Side-chain substitutions in a minibinder against a DUF4783 domain-containing protein

The target was a DUF4783 domain-containing protein from Rhodanobacteraceae.

Target sequence: MHRMIAITMLFALLALPAFAQQDAEQQKIAYLIDSVATLQGATFIRNGTEYDAKHAADHMRLKLRFAGSRVKTAEDFITYCGTGSSISGIKYTIRFRDGRVVDSATFLLGKLAEYEIGHEDHALIPPVH

Starting binder sequence: MALRKRPVSPEDLEALRAKVREIEEEILRILDAAERAGGGPEFSESALEELFFEAAEEAADEFPDVPDEVIEREMLELARRIRERRR

All structures and binding outcomes described here were predicted computationally, and none was measured in an experiment.

1. The first mutant carried R4→N, in a loop near the binder's N-terminus, where the arginine only grazed target H55. It scored above the starting design and became the parent sequence. N4 lay against H55 and formed a backbone hydrogen bond with it, suggesting that the shorter, uncharged side chain let the loop settle closer to the target.

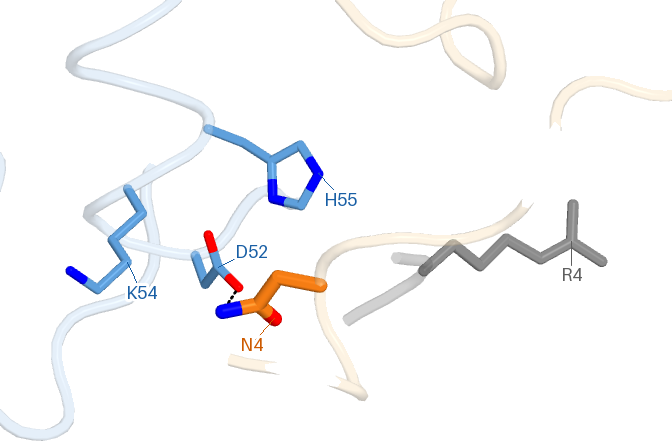
R4→N near target D52, K54 and H55, with the old binder overlaid on the new pose, the old side chain in gray, the new one in orange and target residues in blue. Only one of the repeated predictions is pictured each time, with dashes for its possible hydrogen bonds; the text follows the consensus of the predictions, so the two can differ.

2. In binder helix 3, I71→F replaced an isoleucine that rested on target L62. The substitution was predicted to be strongly deleterious and was discarded. The mutant could not be placed reliably on the target, so its contacts were unknown; a rigid aromatic ring may have been too large for the space beside L62.

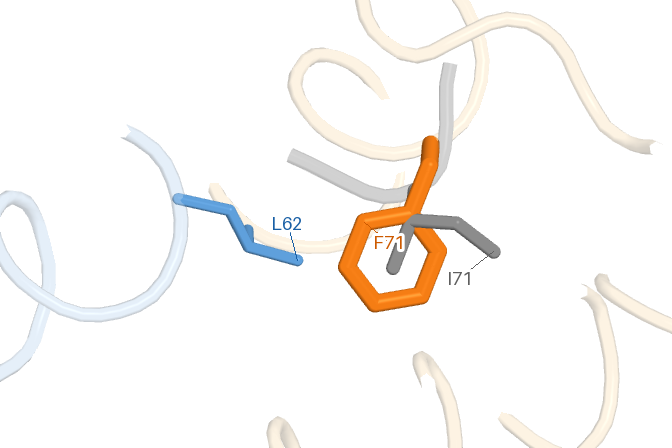
I71→F beside target L62, with the mutant overlaid on the parent's pose.

3. D61→N changed a helix 2 aspartate that formed a salt bridge with target R46 and hydrogen bonds with target N47 and S85. This mutant scored far below the parent sequence. N61 made only a hydrogen bond to R46. Because asparagine is nearly the same shape as aspartate, the loss probably came from removing the negative charge and the polar network around it.

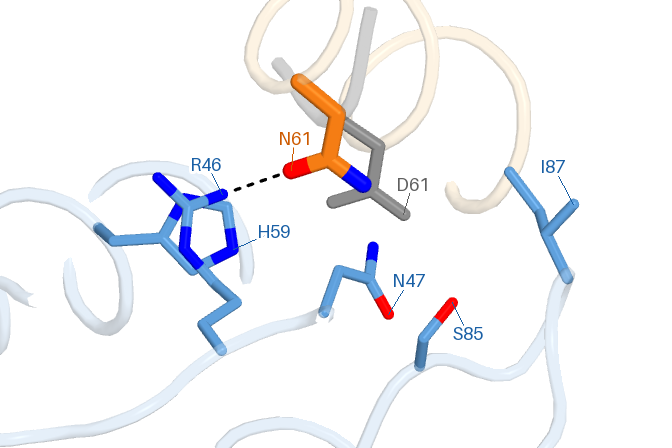
D61→N among target R46, N47, H59, S85 and I87.

4. Binder F53, in helix 2, nestled among target K63, F66, A67 and Y80. The substitution F53→V was predicted to be highly deleterious, and phenylalanine stayed. No dependable bound arrangement emerged. Valine was probably too short to fill the space occupied by the ring, and its branching near the backbone also suits helices less well.

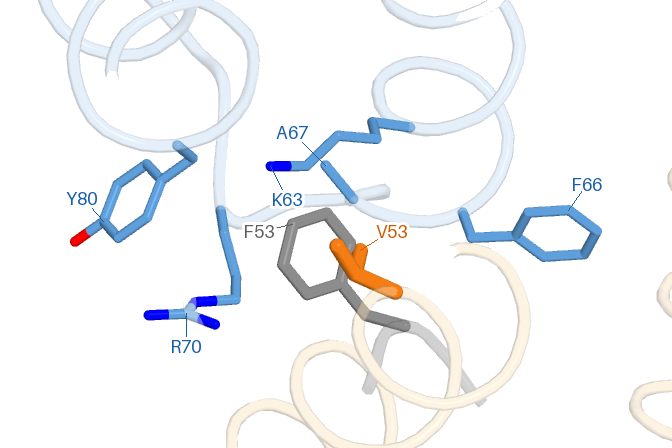
F53→V with target K63, F66, A67, R70 and Y80.

5. This mutant combined A56→L in helix 2 with D68→E in helix 3. A56 touched target F66, while D68 lay against target D58, H59 and L62 and hydrogen-bonded to the H59 backbone. The pair scored far below the parent sequence, and the modelled complex was too uncertain to interpret. Either longer side chain could have crowded the interface, but their effects could not be separated.

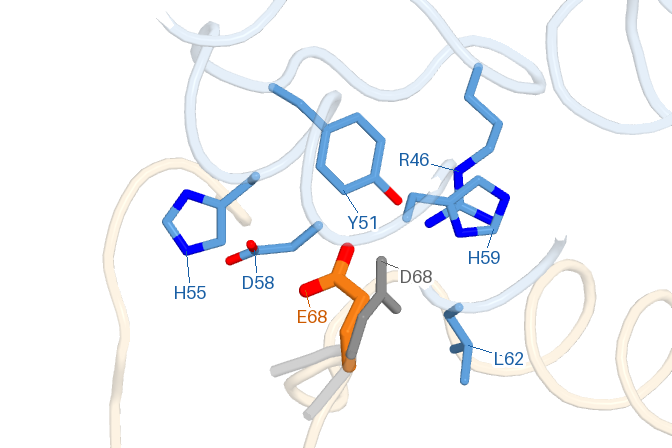
D68→E near target H55, D58, H59 and L62.

6. M75→W exchanged a helix 3 methionine that leaned on target F66. The prediction was strongly deleterious, so methionine was retained. The binder found no well-defined position on the target. A flexible methionine can mould itself to an aromatic ring, whereas the broad, rigid indole may not have fitted against F66.

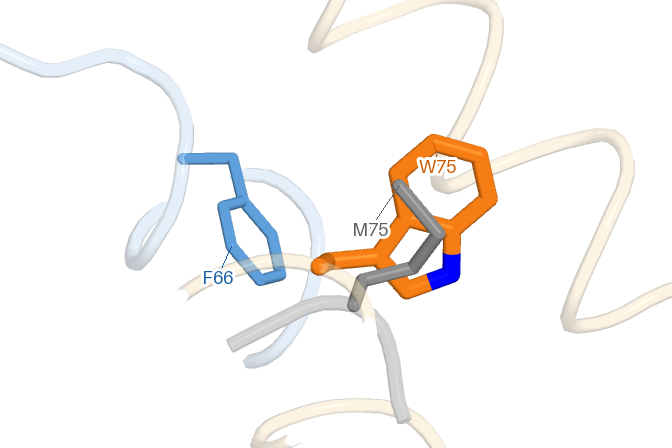
M75→W next to target F66.

7. D68→Y replaced the binder aspartate that contacted target D58, H59 and L62. The mutant scored far below the parent sequence. Y68 still touched D58 and L62 but lost H59, including the backbone hydrogen bond, while binder E54 gained a contact with target I87. The large ring may have been unable to sit properly against H59.

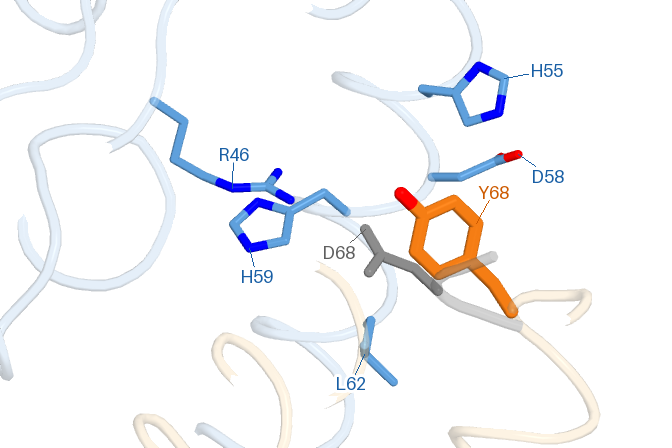
D68→Y with target R46, H55, D58, H59 and L62.

8. At the same binder position, D68→H put an imidazole in place of the carboxylate beside target H59. This too was predicted to be strongly deleterious. H68 touched target D58, H59 and L62 and hydrogen-bonded to H59, though no longer to its backbone. Such similar contacts did not readily explain so large a drop, although the tyrosine and histidine results together suggested that rings fitted poorly here.

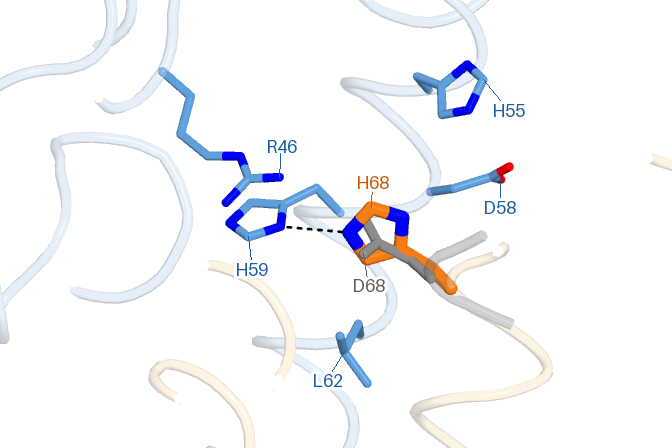
D68→H with target R46, H55, D58, H59 and L62.

9. E54→K reversed the charge of a helix 2 residue that only brushed target I87. Predicted to be beneficial, it joined R4→N in the parent sequence. K54 made just glancing contact with target S86 and I87, so direct contacts did not account for the gain. One possibility was that lysine eased repulsion among the binder's nearby acidic residues E50, E57 and E58.

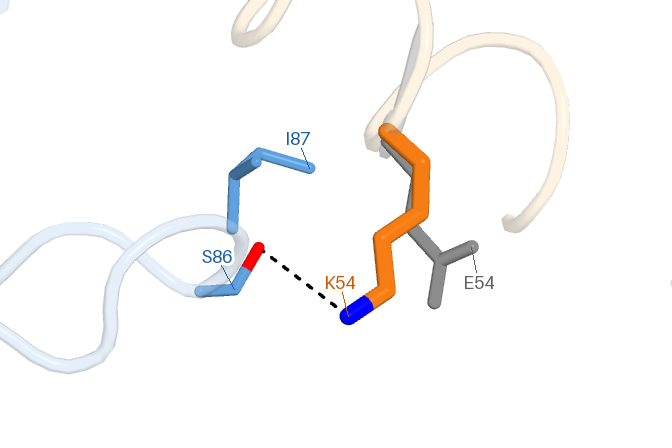
E54→K beside target S86 and I87.

10. One turn along helix 2, E58→Q removed the charge from a glutamate lying at the edge of target I87. The mutant scored about level with the parent sequence and was not kept. Q58 sat more fully against I87, but neither this contact nor the charge appeared to matter much.

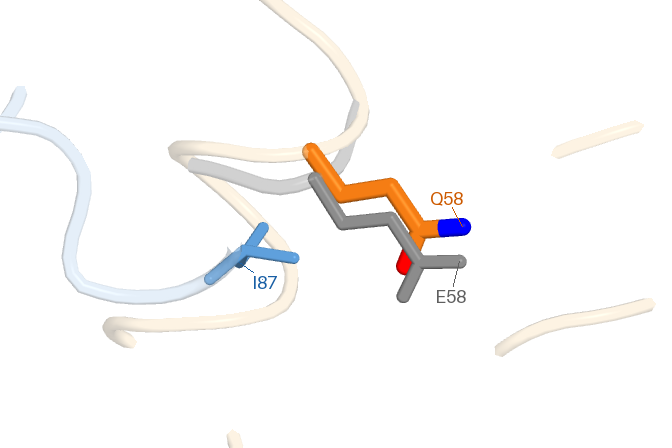
E58→Q beside target I87.

11. F52→L in helix 2 was paired with D68→L in helix 3. F52 had only marginal contact with target F66, whereas D68 touched target D58, H59 and L62 and hydrogen-bonded to H59. The double mutant scored above the parent sequence and replaced it. L52 remained peripheral to F66, and L68 lay against target H55, D58 and H59 without hydrogen bonds. Leucine may have offered the histidines a nonpolar surface while removing a negative charge near D58, but neither substitution was tested alone, so the credit could not be assigned.

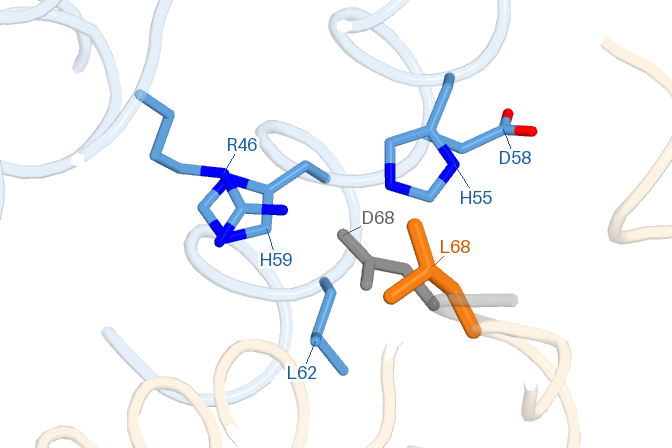
D68→L with target R46, H55, D58, H59 and L62.

12. E50→V altered a helix 2 glutamate that scarcely reached target R70. It was predicted to be neutral, and the parent sequence stood. V50 was similarly remote from R70, which suggested that the possible charge pairing had contributed little.

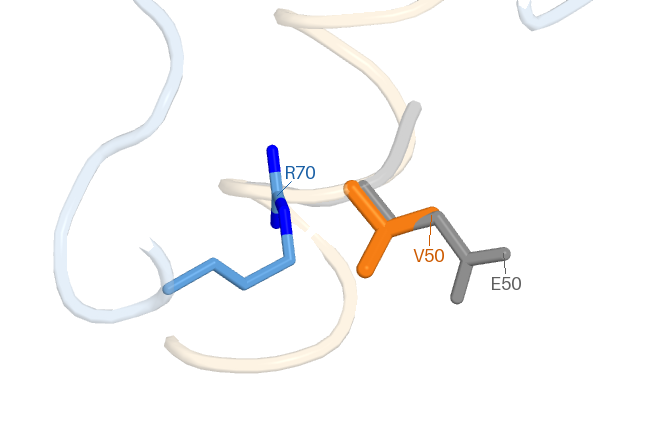
E50→V near target R70.

13. In the current parent sequence, binder K54 donated a hydrogen bond to the backbone of target S86. The mutant K54→R scored about the same and was not carried forward. R54 preserved that bond, and binder E50 gained packing and a salt bridge with target R70. Either long, positive side chain seemed adequate, and the added salt bridge brought no evident net benefit.

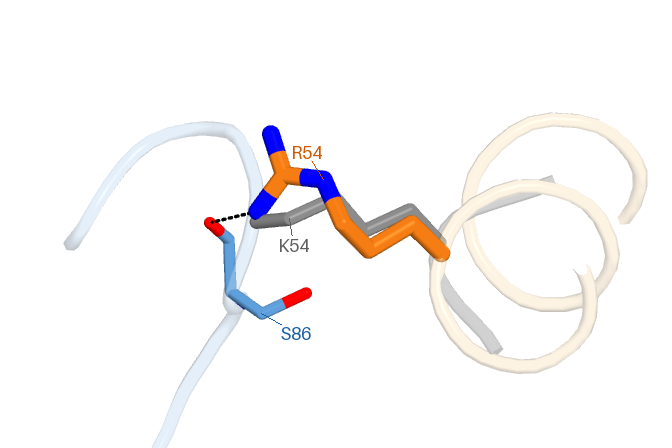
K54→R beside target S86.

14. M1→Q and A2→L changed the binder's N-terminal loop, where neither residue held a lasting contact with the target. Together they were predicted to be neutral and were left out. Q1 and L2 also stayed clear of the target, the likely reason they made no difference.

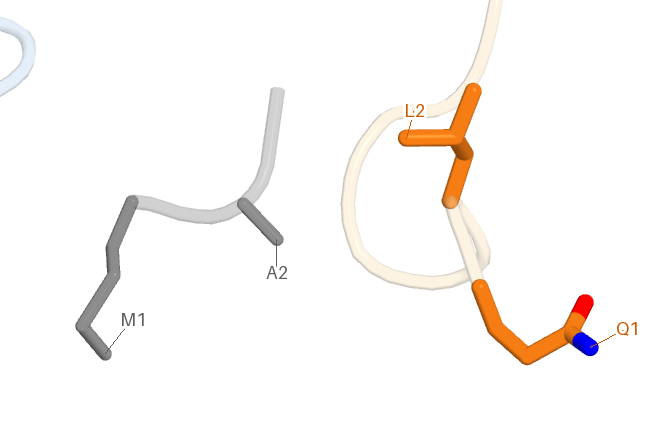
M1→Q and A2→L, with the old binder overlaid on the new pose and no target residue near enough to draw.

15. A60→I enlarged a helix 2 alanine that lightly touched target H59 and L62. The mutant scored below the parent sequence and was dropped. I60 packed against both residues, and binder L68 reached L62. However, binder F53 lost its contact with target S86, K54 its hydrogen bond to the S86 backbone, and E57 its packing against target K63. The extra bulk may have shifted helix 2 away from more valuable interactions.

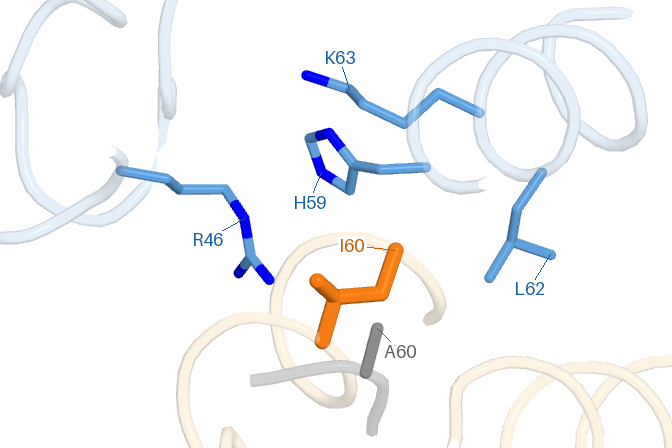
A60→I among target R46, H59, L62 and K63.

16. K54→S and E57→Y were made together in helix 2. K54 bonded to the backbone of target S86. E57 lay against target K63, S85, S86 and I87, forming a salt bridge with K63 and hydrogen bonds with S85, S86 and Y92. The combination was predicted to be severely deleterious and yielded no trustworthy complex. Loss of the carboxylate's network was a plausible cause, although shortening residue 54 could also have contributed.

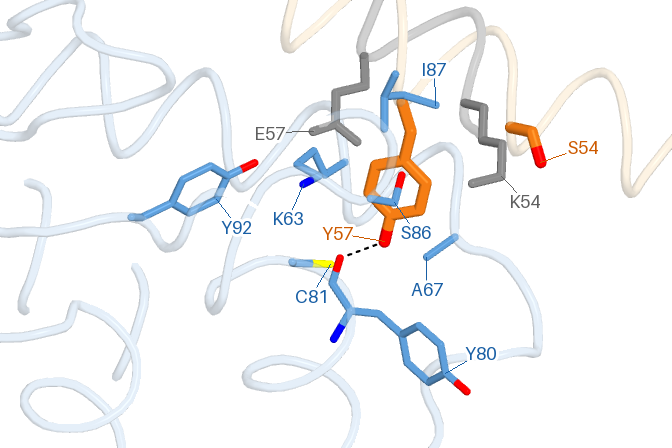
K54→S and E57→Y near target K63, Y80, S86, I87 and Y92.

The best design was mutant 11, which carried R4→N, F52→L, E54→K and D68→L. It scored far above the starting binder, and its interface was predicted with confidence.

Final binder sequence: MALNKRPVSPEDLEALRAKVREIEEEILRILDAAERAGGGPEFSESALEELLFKAAEEAADEFPDVPLEVIEREMLELARRIRERRR

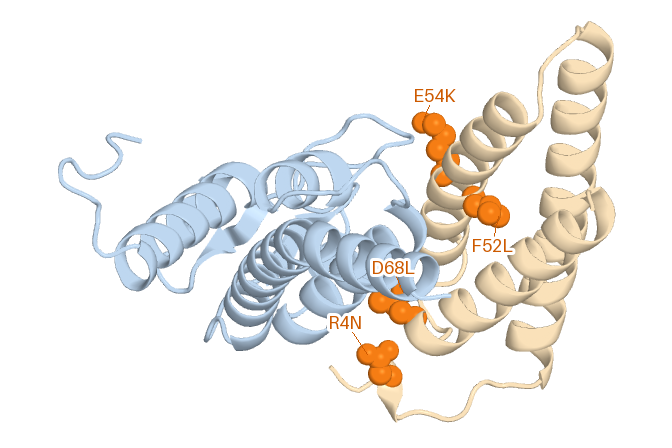
The final complex, with the target in pale blue, the binder in pale orange and side chains that differ from the start as orange spheres.

The predictions favored a binder that covered target L62 and F66 with closely fitted nonpolar side chains. Binder position 53 preferred phenylalanine to valine, while 71 and 75 preferred isoleucine and methionine to larger aromatics. Binder A56 and L76 completed the packing around F66. Beside this patch, the modelled interface paired acidic binder residues with basic target residues: D61 with R46, E57 with K63 and the neighboring serine loop, and E72 with R65. Of these, only D61 was tested alone, and even its amide counterpart fared far worse.

Toward the edges, the predictions favored lysine or arginine at binder position 54, leucine at 68 together with leucine at 52, and asparagine at 4, although its contact with target H55 did not persist in the final model. Positions 1, 2, 50 and 58 tolerated the substitutions tried. The changes to avoid were aromatic rings at 68, 71 or 75, added bulk at 60, a small side chain at 53 and loss of the charge at 61, along with the pairs A56→L with D68→E and K54→S with E57→Y.